User: A tryptophan lies on a strand of my target, inositol monophosphatase from Pseudomonadota, among mostly nonpolar neighbours. How does a nanobody meet that surface?

The target sequence is: MIRETAAAELLPRFRNLSRDDVRQKRPNDFVTVADVAAEQRLASGLAKILPGVPVVGEEAVEDDAGLLDLIGRPGEMCWIVDPLDGTANFAAGRATFAIIVALVADGRTIGGWIFDVPNGRMAMALVGQGVTLDGTAVVGAPSVRSSAGFVGYRIRKAFDRQLPAVRRRGLGSVSTLRCAGIEYLEILAGRASFSIYRRTKPWDHAAGALMLAEAGGGAVRFDGGDYGPAQPIDAGLIGAPSQQALADVRAAFDALELPLLQPEED

The starting nanobody is: QVQLVESGGGLVQSGDSLRLSCTASGRTSSIFIMGWYRQAPGKRRELVADILSESFINYADSVKGRFTISRDNTKDTVYLQMNSLKPEDTAVYYCNAFIAQELKSYWGKGTQVTVSS

Here is the predicted structure of the unmutated complex.
């Protein structure tokens, strides 16, 4: 299904969009005809796989924010989809974008899929069964040594200003690919060792958070609480593929002067 | 590929019990979620219950407290114990198996349950 959606709705439109095919929802927040078409195809297919389980899509929530209430219901299941993570990259012709699918039960993520569309890489995690990247089991990374990390653009300036202190704590350079799904795959592949995001939209993070936990690491909120797909969008998220890496990045994060950050809207 | 065979349906009276069974064959180690759905004439197929593990079980509101789903992975079998049956429970009951690696579900042919008043 995910591979078919990418082949039918994303790849034919990549580097083949007109100006009318792209709309800016908010500053740094775009949607294309490919996003909408991919979300509709995913929602239709997922509804046939588990009938009666609702699908919460990024674009559907834009039209009806009340759909977010479906994610945290006790005793219930829902799908969460990001039909095109990295829409700005896609619209600009940059080959860094993904499809993200998560399955939630009883307010907890129980399954996650991240598909790197341009490169054909698939990561999958099931609760209690670990995580695979292209069918190969991923075991948590070794302890962090001057390793790269991903820091979301909303807090990047504060992080860059304090980068020498971060490096003295054993963490390396920071960057962004502007695509959370691909950033999670780079962590699972061992090319990066942590991620930090201010905004935690569930369609960007539910699958990746499960994958880091199933690799032997985890994802925690800025306040120290455990990740949940129904958490407030501005609760923040720190992720790493091992408990040691998570502790190291947490210590570096706690040393930052983040009270200078302003609350962000959408 | 997975094949599913239901059994245990029949005609019973209101207040009676039935136990449905569904046995999977083929690549059964890949099954993540098993479940029971039902379809009454003229209605959409609806969830009755599904199970990942003893800790992850979901029931439709209409059957909570009356029906119990269980799973025996050594026999690749899912059961639905249906107690205190009502005429409203009359339907064809379908077994479902979800394969996460394929992102695909498999369905049985169904077993008829008829509850007379």

Model: All structures and binding outcomes here come from computation, and none is measured. Numbering runs sequentially along each chain, without an antibody scheme.

That tryptophan is W113. The binder's CDR3 lies against it and reaches the target's W79 and helical I2, L46 and I49. CDR1 meets target I110 and L126, CDR2 meets I110 and M77, and the framework rests on P51. Each trial is compared with the running best, initially this design.

User: What does F32W do in CDR1?

Model: It is predicted to improve binding and becomes the running best. The binder's phenylalanine touches target I110 and L126. Tryptophan keeps both and also reaches the target's L103, G111 and W113. The larger ring probably covers more of this nonpolar strand surface, where glycine's lack of a side chain leaves room.

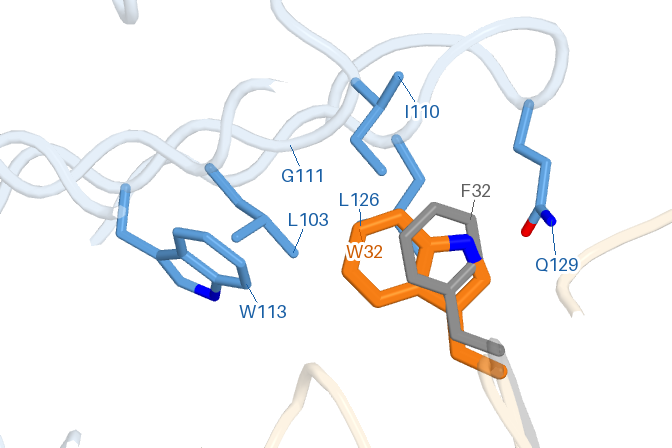
F32W is shown near target L103, I110, G111, W113 and L126, with the old side chain gray, the new one orange and target residues blue. The close-ups each come from a single predicted structure, whose polar contacts are dashed; the text goes by what most predictions agree on, which may be fewer bonds.

User: And A100F in CDR3?

Model: It ranks far lower and is dropped. The binder's alanine packs against target L126, and its backbone hydrogen-bonds to W113. Phenylalanine touches W113, M124, A125 and L126, but the hydrogen bond disappears, as does the contact between binder Q101 and target M124. The ring may push the loop out of place.

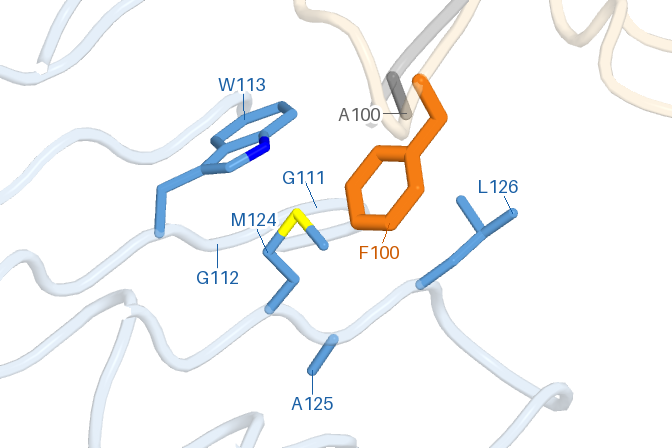
A100F is shown with target W113, M124, A125 and L126.

User: What about L52P/L103I?

Model: The pair ranks about the same, so neither swap is kept. In CDR2, proline trades leucine's faint contact with target I110 for M77, while binder F56 moves from I110 to G75. In CDR3, isoleucine holds target I2 and W113 but gives up I49 and W79. Gains and losses may cancel, though the swaps cannot be judged separately.

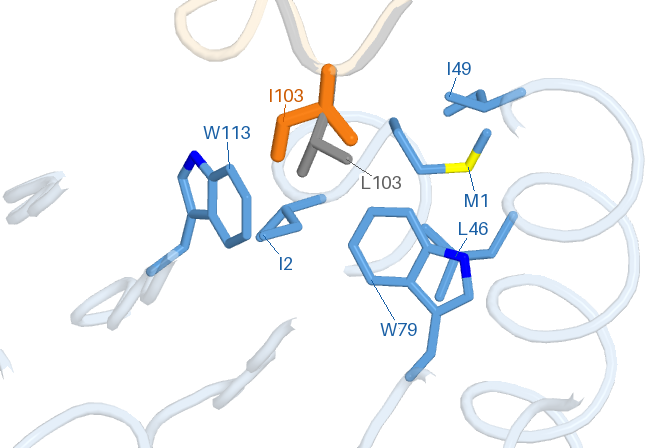
The binder's L103I is shown with target I2, I49, W79 and W113.

User: How does A100W fare?

Model: The modelled interface deteriorates sharply, and alanine stays. Tryptophan touches target M124 and L126, but the backbone bond to W113 and binder Q101's contact with M124 are lost again. A new hydrogen bond from binder Y37 to the target's P51 backbone does not compensate. Both aromatic swaps suggest that this position has little room.

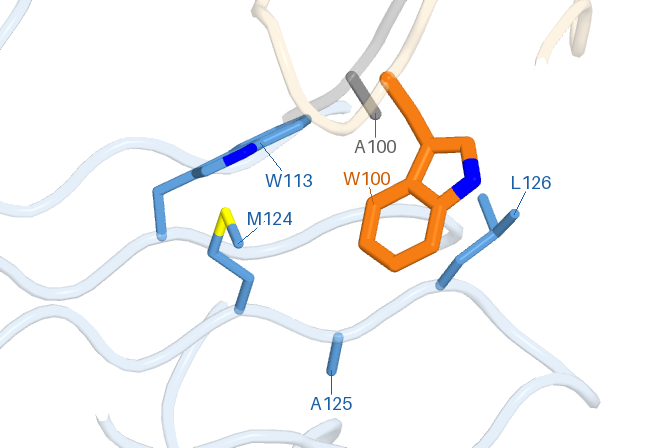
A100W is shown with target W113, M124 and L126.

User: What happens with F98R/K104R in CDR3?

Model: This design is predicted to bind much more weakly and is discarded. Binder F98 lies against target I49, L50, W79 and W113. Arginine keeps only I49, hydrogen-bonding to its backbone. Binder K104 merely grazes I49, and its replacement makes no lasting contact. The nanobody shifts, taking W32 and F56 off target I110. A charge in the nonpolar patch is a plausible cause, but this pair does not isolate it.

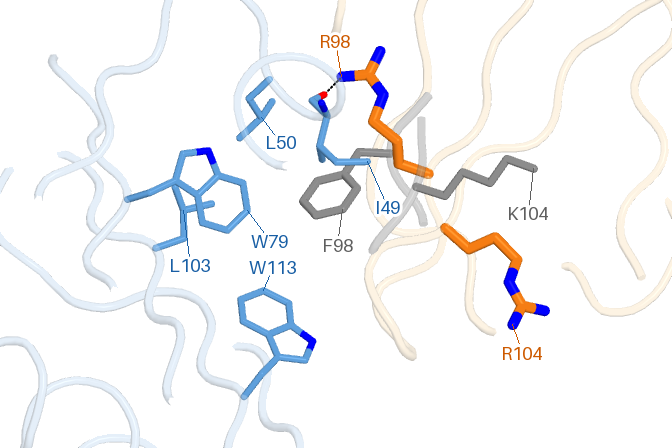
F98R/K104R is shown with target I49, L50, W79 and W113.

User: And N58Q/L103W?

Model: It outperforms the running best in silico, and both swaps carry forward. In CDR2, asparagine only brushes target G75, E76 and M77, whereas the longer glutamine packs against E76 and M77 and hydrogen-bonds to the M77 backbone. In CDR3, tryptophan retains leucine's contacts with target I2, I49, W79 and W113 and adds M1 and L46, plausibly filling that hydrophobic pocket better.

Either swap could be responsible. The gain comes even though binder F98 leaves W113, A100 loses its backbone bond, and D61 approaches the like-charged target E76. That bond's loss alone therefore seems unlikely to explain the A100 results.

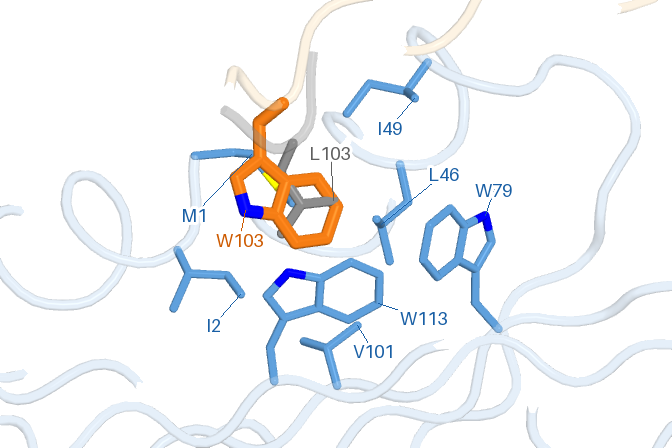
The binder's L103W is shown with target M1, I2, L46, I49, W79 and W113.

User: What does L52Y/F56W do in CDR2?

Model: It is predicted to impair binding, so the running best stands. Tyrosine keeps leucine's contact with target I110 and adds V127. Tryptophan retains phenylalanine's contact with target A105 but leaves R108 and I110 for E76, M77 and D106. Binder D61 also moves away from E76. Trading strand packing for a more acidic loop surface may be costly, although either swap could be at fault.

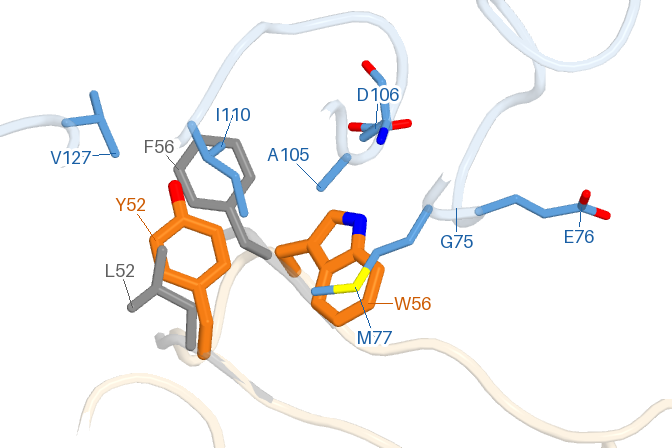
L52Y/F56W is shown with target E76, M77, A105, D106, I110 and V127.

User: How about I57K, also in CDR2?

Model: The modelled interface improves, making this the running best. Both isoleucine and lysine only skim target G75, but the binder's framework K64 now forms a salt bridge with target E76. The benefit seems indirect, perhaps through local geometry or added positive charge near an acidic loop.

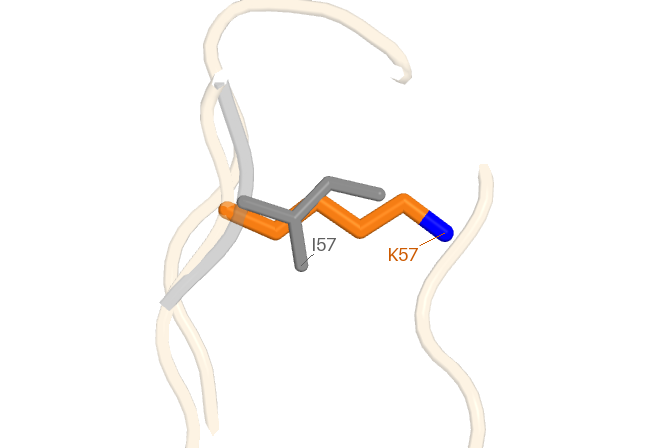
I57K is shown with no target residue close enough to draw.

User: What comes of Q58R?

Model: It ranks lower, and glutamine stays. Arginine packs against target E76 and M77, but forms no salt bridge and lacks glutamine's hydrogen bond to the M77 backbone. Binder I33 also leaves target L50, and binder D50 leaves M77. Although binder D61 is no longer close to E76, the neutral amide apparently fits better.

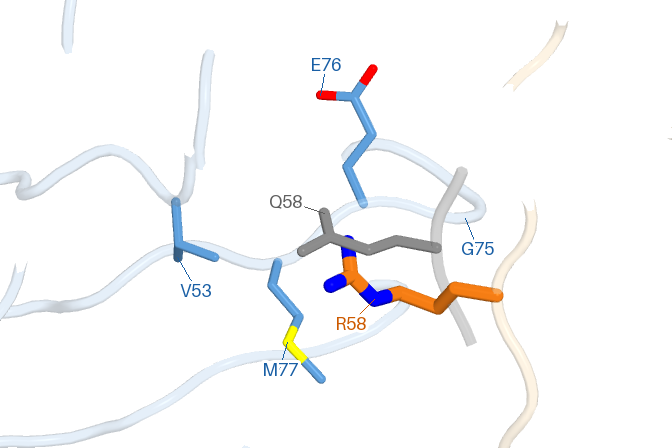
Q58R is shown with target E76 and M77.

User: What if W32F restores the original CDR1 residue?

Model: The design underperforms badly in silico, so tryptophan remains. Phenylalanine holds target I110 and L126 but surrenders the target's L103, G111 and W113. The binder's I33 contact with L50 and K64 salt bridge with E76 also vanish. This mirrors the first trial and suggests that the larger ring steadies the wider interface.

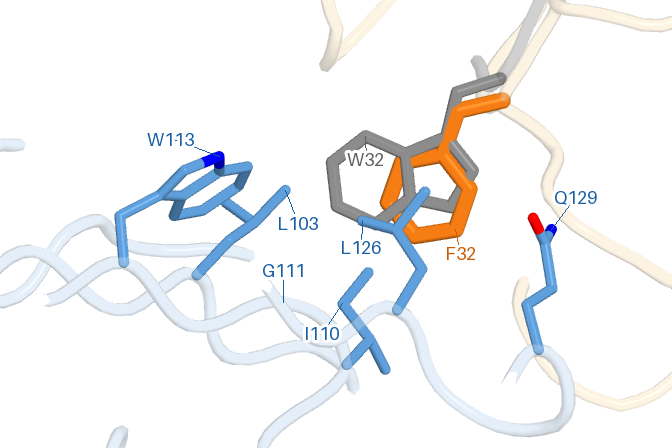
W32F is shown with target L103, I110, G111, W113 and L126.

User: And K57R?

Model: It is predicted to bind more weakly and is not kept. Like lysine, arginine scarcely reaches target G75. However, binder K64 loses its salt bridge with E76, binder F56 slides from target R108 and I110 to G75 and M77, and binder I33 picks up M77. Positive charge alone thus seems insufficient, and lysine may matter for how CDR2 sits.

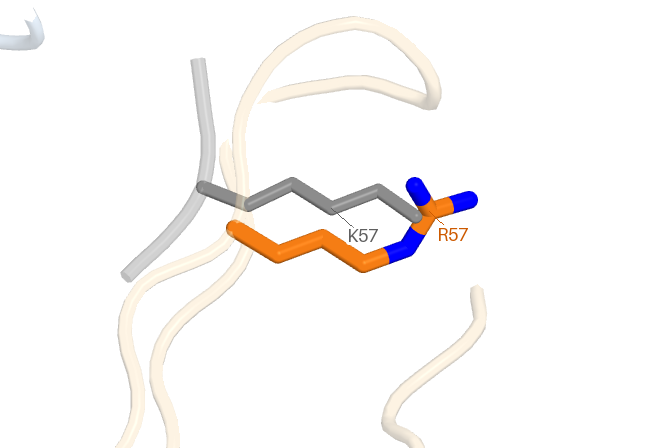
K57R is shown with no target residue near enough to appear.

User: What does F98S do?

Model: The modelled interface deteriorates, and the swap is dropped. Phenylalanine packs against target I49, L50 and W79, while serine hardly reaches the first two. Binder S105 loses its packing and backbone hydrogen bond at I49, and W32 exchanges target G111 for W79. A small polar side chain probably leaves this greasy patch underfilled.

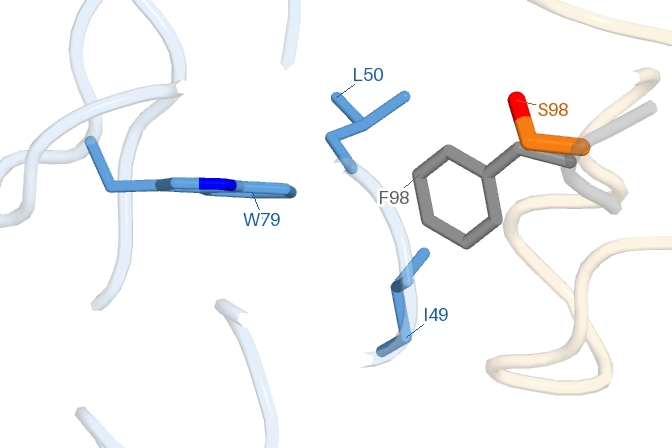
F98S is shown with target I49, L50 and W79.

User: How about N96A in CDR3?

Model: Predicted binding is essentially unchanged, and the running best stays. Asparagine only grazes target I49 and L50, and alanine makes no persistent contact, so there appears to be little to lose.

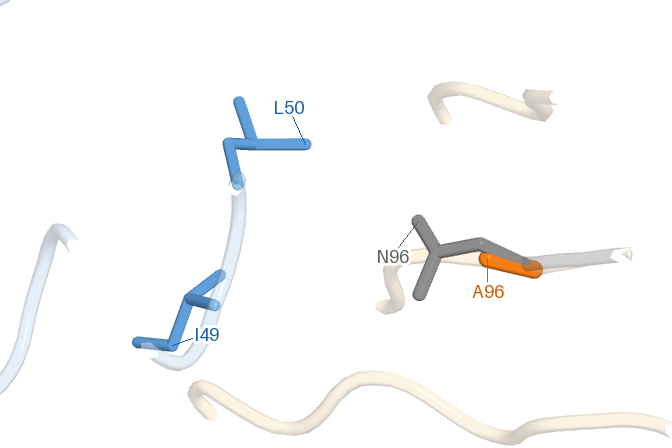
N96A is shown with target I49 and L50.

User: And F98E?

Model: It is predicted to impair binding severely and is set aside. Glutamate keeps target I49 but loses L50 and W79, and the nanobody repositions. Binder W32 leaves I110 and G111 for W79, and Y37 loses its hydrogen bond to the P51 backbone. Binder L47 gains P51 and A100 regains its bond to W113, without rescuing the design. Burying a carboxylate against nonpolar residues is probably costly.

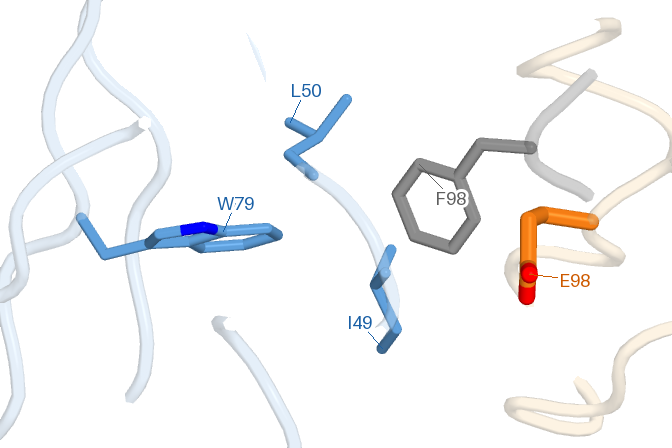
F98E is shown with target I49, L50 and W79.

User: What about N96V?

Model: It ranks level with the running best and is not adopted. Valine loses asparagine's slight touch on target I49 and L50 and finds no stable partner. As with alanine, this position seems to contribute little.

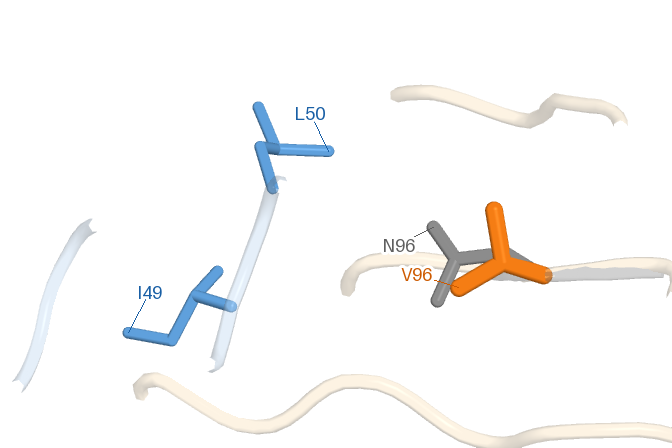
N96V is shown with target I49 and L50.

User: How does F56Y/F98L fare?

Model: It performs about equally in silico, leaving the running best in place. Tyrosine preserves phenylalanine's contacts with target A105, R108 and I110. Leucine keeps target I49 and L50 but loses W79. Unless the swaps offset each other, binder position 98 seems to need hydrophobic bulk more than an aromatic ring.

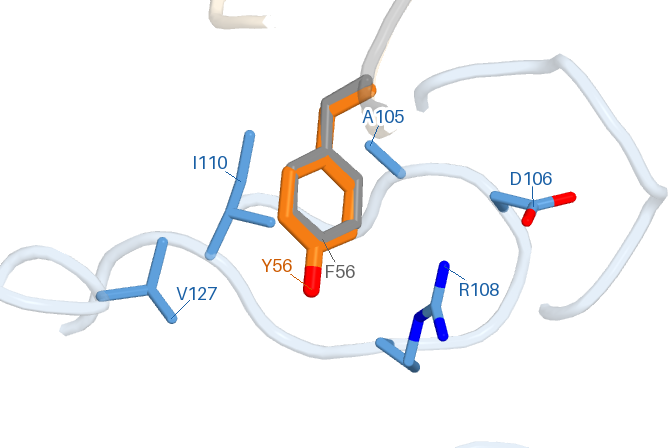
F56Y is shown with target A105, R108 and I110.

User: Which design is best overall?

Model: The one carrying F32W/I57K/N58Q/L103W. It ranks far higher than the start, and its interface is predicted with confidence.

Its sequence is: QVQLVESGGGLVQSGDSLRLSCTASGRTSSIWIMGWYRQAPGKRRELVADILSESFKQYADSVKGRFTISRDNTKDTVYLQMNSLKPEDTAVYYCNAFIAQEWKSYWGKGTQVTVSS

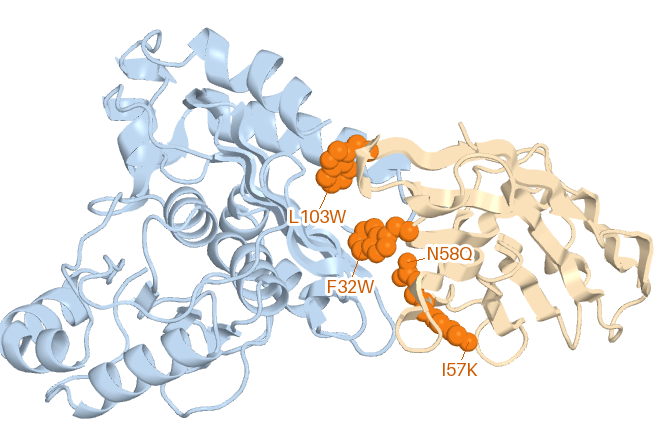
The whole final complex is shown with the target pale blue, the binder pale orange and side chains that differ from the start as orange spheres.

User: What does this target want from a binder?

Model: The predictions favor broad hydrophobic coverage around target W113, W79 and I110. The clearest preference is tryptophan at binder position 32, spanning the strands. Binder W103 fills the pocket by target I2, L46 and I49, though its gain is seen only alongside Q58. Position 98 suits a sizeable nonpolar side chain against target I49 and L50, and position 56 suits phenylalanine or probably tyrosine against A105, R108 and I110.

At the polar edge, they favor glutamine at binder position 58, bonding to the target's M77 backbone, and lysine at 57, which accompanies the salt bridge from binder K64 to target E76. Position 96 tolerates alanine or valine without gain.

They disfavor bulky aromatics at binder position 100, where alanine fits, small polar or charged residues at 98, arginine at 57 or 58, and the L52Y/F56W pair.